The target was a YlxR family protein from Actinomycetota.

Target sequence: MTPRRTCIGCRRVRPQDELVRVARTAQGELVLSRRQPGRGAWLCPGSPVCLAAAERRGGFARALRASVSAEAVATLRERLGA

Starting nanobody, numbered sequentially along the chain: DVQLVESGGGLVQPGGSLRLSCAYSGSTSGIVVVDWYRQAPGKERELVAGIPLTGSTGADSTNYADSVKGRFTISRDSAKNTVYLQMNSLKPEDTAVYYCNALVIRSRRVREYWGQGTQVTVSS

Predicted complex (target, then binder):
């Protein structure tokens, strides 16, 4: 059975394979990986609305228990690409 | 689907170097990140390095496991649909099967694809 996670943007609970895991490196960058060590934040892929909501609410910092810069979020937006 | 083929593994002496390649093919436009993992006998598979395939200016936001920082370098050549892992100053503890992994986002679904692995053996 696929684990379920909550999107930090829309706050819906979804199967894990419908969400992307965002992790924070020691250098403060946001990376996409199911297996990057540390805390993860889960987000609906391909949803600018979910990304914007997560950013506005401080959802990345809350989920990752660490500060998250606007530049890190902008880079994440690019990594979520096409 | 995405297909991944690793190559470049082999037997090398401590202090030596190898370059691994991960060639990706198929429906590749949705690949957002390629990672290298390794699994030593009797151990859990661990992340070694990752590189995003998306970004406006050849995003160089690579990440590394602490155990390989300064010795391994991940890079990409988009024209060849290939991600490389340059491994320098190899140690016996680097002995493992190395796997390439692609994270793909398409039609609001997230999928992972794995290669079959390439063996790296560091032994005197």
């Amino acid at each position: 059975m696929t684990p379920r996670r909550t999107c930090i943007g829309c706050r819906r609970v979804r199967p894990q394979d419908e969400l992307v895991r965002v992790a924070r490196t020691a250098q403060g960058e946001l990376v996409l990986s199911r297996r990057q060590p540390g805390r993860g934040a889960w987000l609906c892929p391909g949803s600018p609305v979910c990304l914007a909501a997560a950013e506005r609410r401080g959802g990345f910092a809350r989920a990752l228990r660490a500060s998250v810069s606007a530049e890190a979020v902008a880079t994440l937006r690019e990594r979520l690409g096409a | 689907d995405v297909q991944l083929v690793e190559s470049g593994g082999g037997l090398v002496q401590p202090g030596g170097s190898l370059r691994l390649s991960c060639a990706y093919s198929g429906s590749t436009s949705g690949i957002v990140v390629v990672d290298w993992y390794r699994q030593a006998p009797g151990k859990e598979r661990e992340l070694v390095a990752g590189i995003p395939l998306t970004g406006s200016t050849g995003a160089d936001s690579t990440n590394y496991a602490d155990s390989v920082k300064g010795r391994f370098t991940i890079s990409r050549d988009s024209a060849k649909n290939t991600v490389y892992l340059q491994m320098n100053s190899l140690k016996p503890e680097d002995t493992a099967v190395y796997y390439c992994n692609a994270l793909v986002i398409r039609s609001r679904r997230v999928r992972e694809y794995w290669g079959q692995g390439t063996q790296v053996t560091v032994s005197s």

Every structure and every verdict on binding here came from computation, not from experiment.

## Variant 1: Arg108 to Glu

Mutating the binder's Arg108 to Glu, in CDR3, was expected to reduce affinity. The arginine sat near the target's Arg14, so reversing its charge could in principle have turned repulsion into attraction. Instead, the variant could not be placed reliably on the target, and the starting nanobody remained the working design.

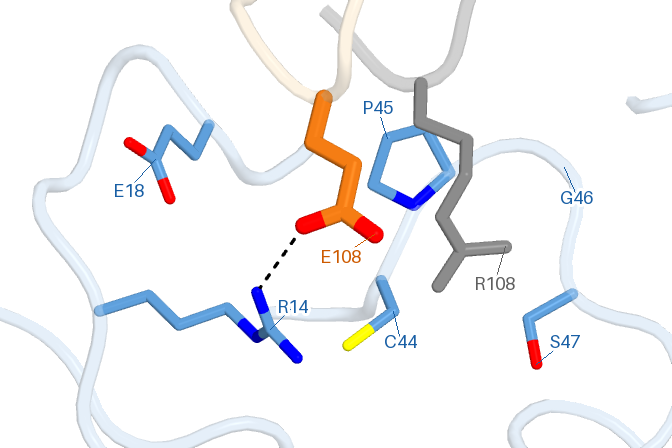
Arg108 to Glu, with the old side chain in gray, the new one in orange, and target residues including Arg14, Glu18 and Pro45 in blue. These views use one predicted model apiece and draw its polar contacts as dashes; some don't hold up in repeat predictions, and the text doesn't count them.

## Variant 2: Positions 58, 106 and 109

Combining Gly58 to Tyr in CDR2 with Arg106 to Thr and Arg109 to Gly in CDR3 gave a poorer predicted binder. The binder's Gly58 and Arg106 had made no consistent contact, whereas its Arg109 had formed a salt bridge with the target's Glu18. Losing that bridge may explain why no dependable complex emerged, though any of the mutations could have contributed.

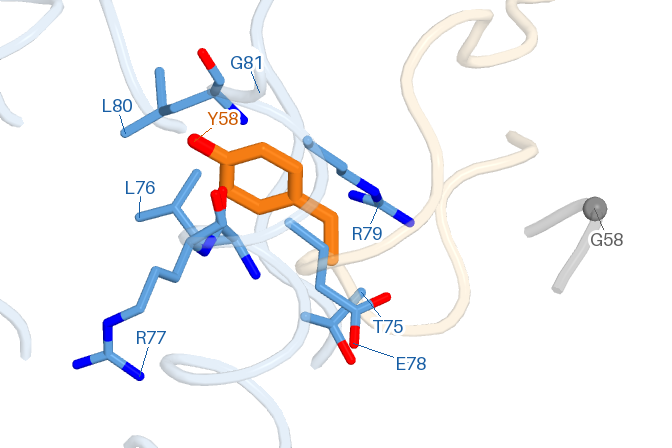
Gly58 to Tyr, overlaid on the earlier pose, with target residues Thr75 through Gly81.

## Variant 3: Positions 32, 33 and 108

The modelled interaction got weaker with Val32 to Glu, Val33 to Phe and Arg108 to Val. In CDR1, Val32 had grazed the target's Leu32, Arg79 and Leu80, while Val33 had no regular partner. The variant's placement was uncertain. Extra charge or bulk near those leucines may have outweighed any relief from removing the positive charge near target Arg14.

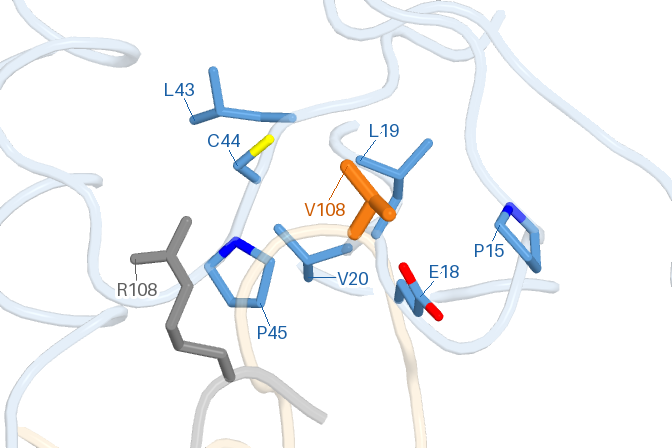
Arg108 to Val, overlaid on the earlier pose, with target residues including Glu18, Val20 and Pro45.

## Variant 4: Positions 55, 105 and 110

Together, Gly55 to Ala, Ile105 to Phe and Val110 to Thr were predicted to be deleterious. Gly55 in CDR2 had only brushed the target's Glu78. In CDR3, Ile105 and Val110 had both rested against target Val20 and Pro45, with Val110 also reaching target Leu19. A bulky ring and a polar hydroxyl may have suited this hydrophobic patch poorly, but there was no reliable structure to check.

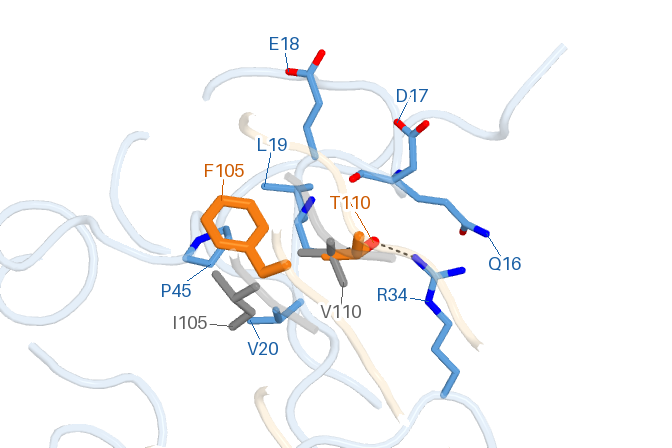
Val110 to Thr and Ile105 to Phe, with target residues including Leu19, Val20 and Pro45.

## Variant 5: Positions 52, 103 and 108

The variant carrying Pro52 to Tyr, Leu103 to Met and Arg108 to Leu was expected to be a much stronger binder, and it became the working design.

In CDR2, Pro52 had leaned on the target's Arg79. Tyrosine kept that contact, lay against target Leu32 and hydrogen-bonded to that leucine's backbone. The backbone of the binder's Thr62 also gained a hydrogen bond to target Arg79.

In CDR3, Met103 met target Leu32 as leucine had, while Leu108 removed the charge near target Arg14 and made only glancing contacts. Tyrosine looked the likeliest source of the gain, but this variant alone could not establish that.

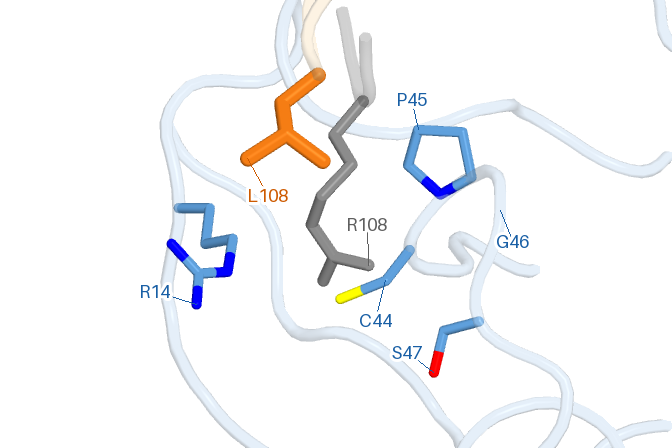
Arg108 to Leu, with target residues including Arg14, Cys44 and Pro45.

## Variant 6: Leu108 to Arg

Reverting Leu108 to Arg was expected to enhance affinity. Leucine had skimmed the target's Asp17, Glu18 and Pro45, and arginine again sat near the positively charged target Arg14, so the contacts did not explain the gain. The reversion was kept, alongside the binder's Tyr52 and Met103.

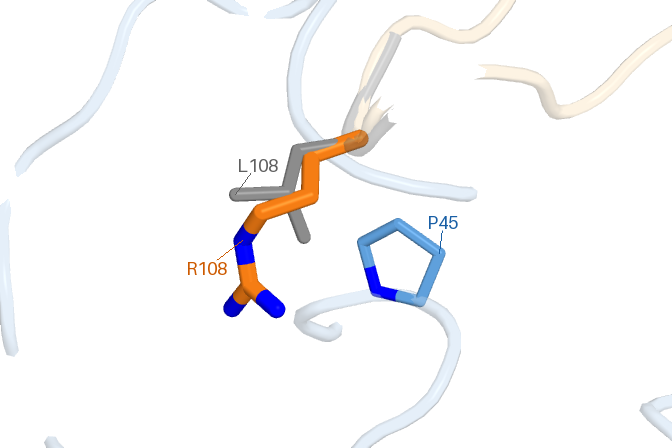
Leu108 to Arg, with the target's Pro45.

## Variant 7: Val33 to Trp

Val33 to Trp made a far poorer predicted binder. This CDR1 valine had made only light contact with the target's Leu32. With tryptophan, no convincing binding arrangement emerged, perhaps because there was too little room for its large indole ring.

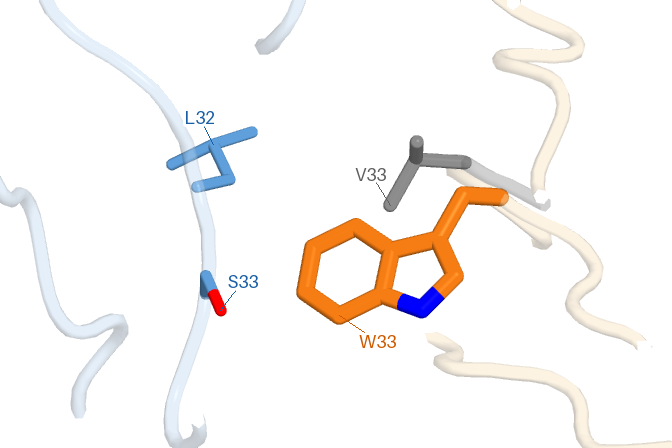
Val33 to Trp, with the target's Leu32 and Ser33.

## Variant 8: Positions 33, 52 and 105

With Val33 to Asp, Tyr52 to Lys and Ile105 to Trp, the modelled interaction got much weaker. Charged side chains replaced the valine and tyrosine beside the target's hydrophobic Leu32, and a large ring replaced the isoleucine against target Val20 and Pro45. Any of these could have left the nanobody without a well-defined position.

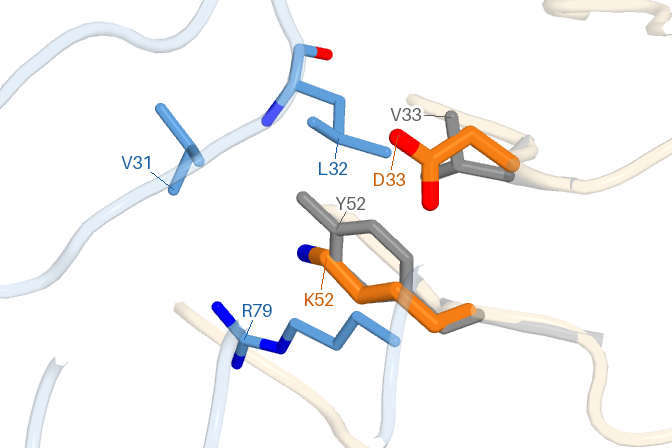
Tyr52 to Lys and Val33 to Asp, overlaid on the earlier pose, with the target's Val31, Leu32 and Arg79.

## Variant 9: Tyr52 to Pro

Reverting Tyr52 to Pro was predicted to be strongly deleterious. Proline has neither the reach nor the hydroxyl that let tyrosine engage the target's Leu32, and the complex became uncertain. Because nothing else changed, this showed how heavily the working design relied on the tyrosine.

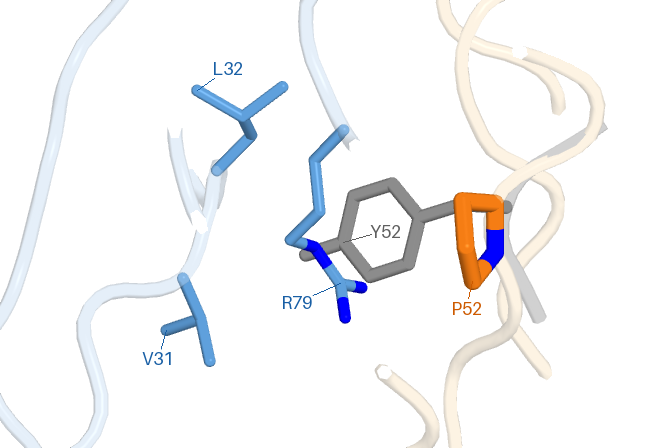
Tyr52 to Pro, with the target's Val31, Leu32 and Arg79.

## Variant 10: Val110 to Asn

Val110 to Asn was expected to reduce affinity sharply. The valine had nestled against the target's Leu19 and Val20 while forming a backbone-to-backbone hydrogen bond with target Asp17. The variant had no trustworthy placement, plausibly because a polar amide was a poor match for that greasy surface.

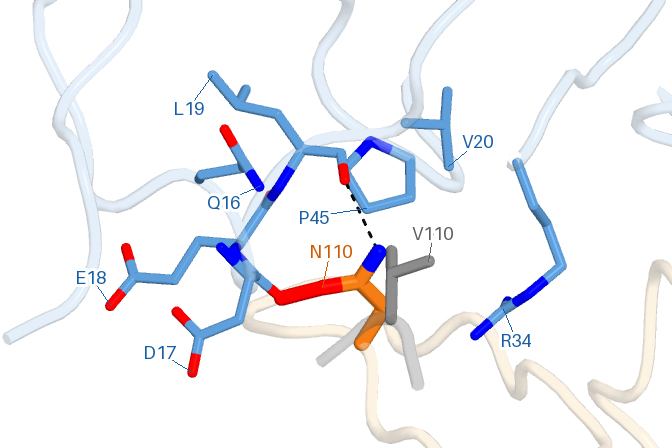
Val110 to Asn, with target residues including Asp17, Leu19 and Val20.

## Variant 11: Tyr52 to Trp

Changing Tyr52 to Trp produced a much poorer predicted binder. Tryptophan still touched the target's Leu32 and Arg79 and also reached its Leu76, but the hydrogen bond to the Leu32 backbone was gone.

The surroundings shifted too. The binder's Thr54, Ser56 and Asp60 gained backbone hydrogen bonds to target Arg79, while its Ser61 and Thr62 lost their bonds to that residue and its Asp66 stopped resting on target Gln27. Aromatic bulk apparently could not substitute for a well-placed hydroxyl.

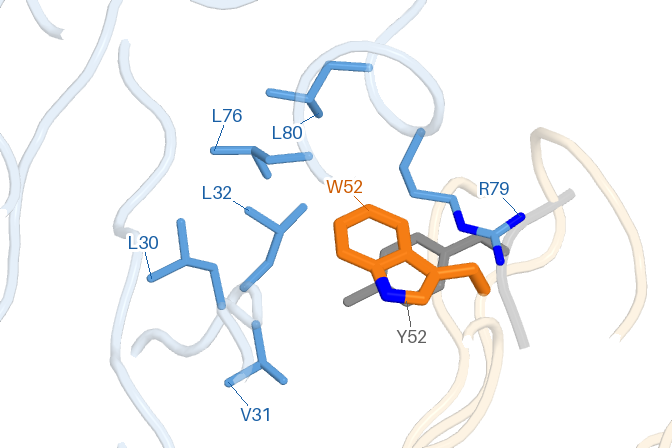
Tyr52 to Trp, with target residues including Leu32, Leu76 and Arg79.

## Variant 12: Met103 to Leu

Reverting Met103 to Leu was predicted to be beneficial, and the mutation joined the working design. Both side chains contacted the target's Leu32, but with leucine, the binder's Val110 regained a contact with target Pro45 that had been lost in variant 6. The branched, less flexible leucine may have seated CDR3 more snugly.

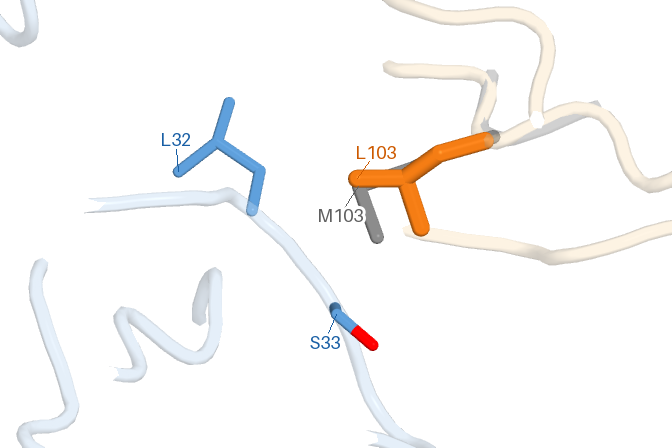
Met103 to Leu, with the target's Leu32 and Ser33.

## Variant 13: Val33 to Trp

With Val33 to Trp, now alongside its own Leu103, the nanobody was expected to be a far weaker binder. As in variant 7, replacing a valine that only grazed target Leu32 left the complex poorly defined. The repeat suggested that tryptophan was the problem, whether methionine or leucine occupied binder position 103.

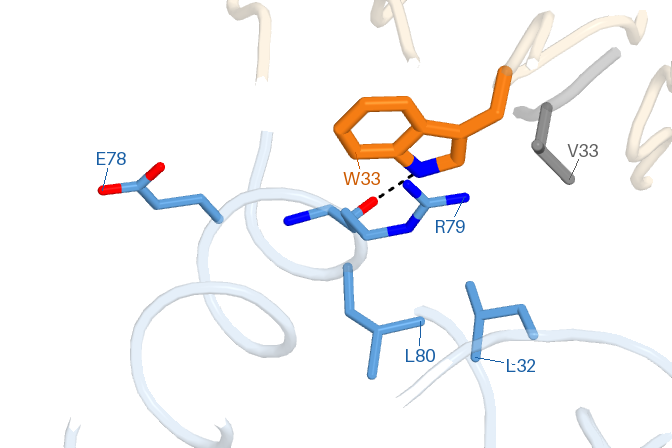
Val33 to Trp, with the target's Leu32, Glu78, Arg79 and Leu80.

## Variant 14: Positions 103, 105 and 108

Leu103 to Met, Ile105 to Val and Arg108 to Ile together weakened the modelled interaction. Methionine reached the target's Val20 as well as its Leu32, and the new isoleucine met target Glu18 while removing the charge near target Arg14. The shorter valine kept target Pro45 but lost Val20. That loss may have mattered, although methionine had already fared worse than leucine on its own.

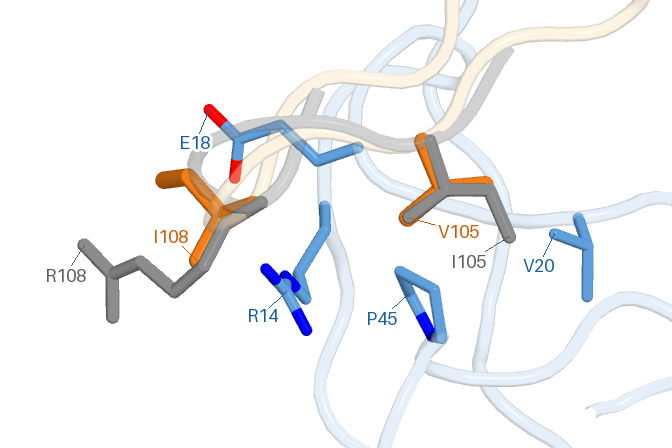
Arg108 to Ile and Ile105 to Val, with the target's Arg14, Glu18, Val20 and Pro45.

## Variant 15: Val110 to Tyr

Val110 to Tyr was predicted to be highly deleterious. The backbone hydrogen bond to target Asp17 survived, as did contact with target Val20, but the side chain traded the target's Leu19 and Pro45 for its charged Asp17 and Arg34. The binder's Glu112 lost contact with that arginine, while its Thr54 gained a hydrogen bond to the backbone of target Glu78. The ring was probably too large for valine's niche.

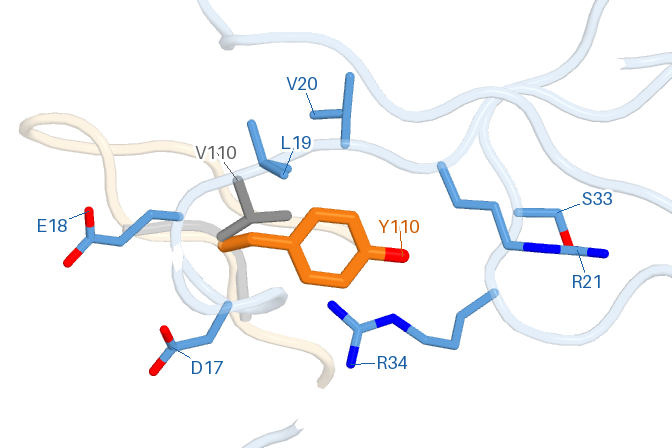
Val110 to Tyr, with target residues including Asp17, Leu19, Val20 and Arg34.

## Variant 16: Arg109 to Gly

On its own, Arg109 to Gly was expected to reduce affinity greatly. In the working design, this arginine only brushed the target's Asp17 and Glu18, so direct contacts hardly explained why the variant lacked a credible placement. Glycine may have loosened CDR3, or removed a useful positive charge near those acidic residues.

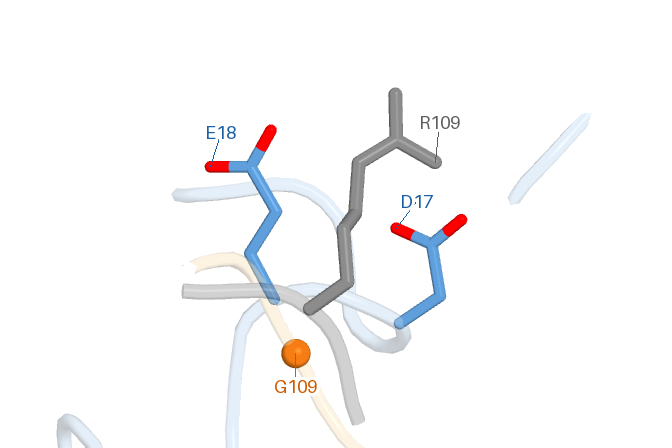
Arg109 to Gly, with the target's Asp17 and Glu18.

## What this target wants

The best design overall was variant 12: DVQLVESGGGLVQPGGSLRLSCAYSGSTSGIVVVDWYRQAPGKERELVAGIYLTGSTGADSTNYADSVKGRFTISRDSAKNTVYLQMNSLKPEDTAVYYCNALVIRSRRVREYWGQGTQVTVSS

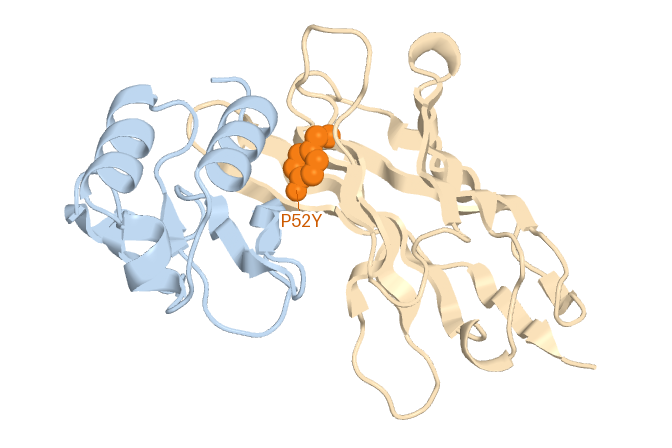
The final complex, with the target in pale blue, the binder in pale orange and the side chain that differs from the start, Tyr52, as orange spheres.

This design was a far better predicted binder than the starting nanobody, yet differed from it only by Pro52 to Tyr.

Above all, the predictions favored tyrosine at binder position 52, lying against the target's Leu32 and Arg79 and hydrogen-bonding to the leucine's backbone. Neither proline nor tryptophan could replace it. In CDR3 they favored branched aliphatic side chains: Leu103 against target Leu32, and Ile105 and Val110 on the patch formed by target Leu19, Val20 and Pro45. The case for Ile105 was less certain, since it was never mutated alone.

Several unmutated binder residues also supported the modelled interface. Tyr37, Glu112 and Trp114 gathered around the target's Arg35, with the glutamate forming a salt bridge, while the binder's Thr54, Ser61 and Thr62 hydrogen-bonded to target Arg79.

The predictions also favored keeping the binder's Arg108 and Arg109, despite their unpromising contacts. They argued against tryptophan at binder position 33, a polar amide or bulky ring at 110, and glycine at 109.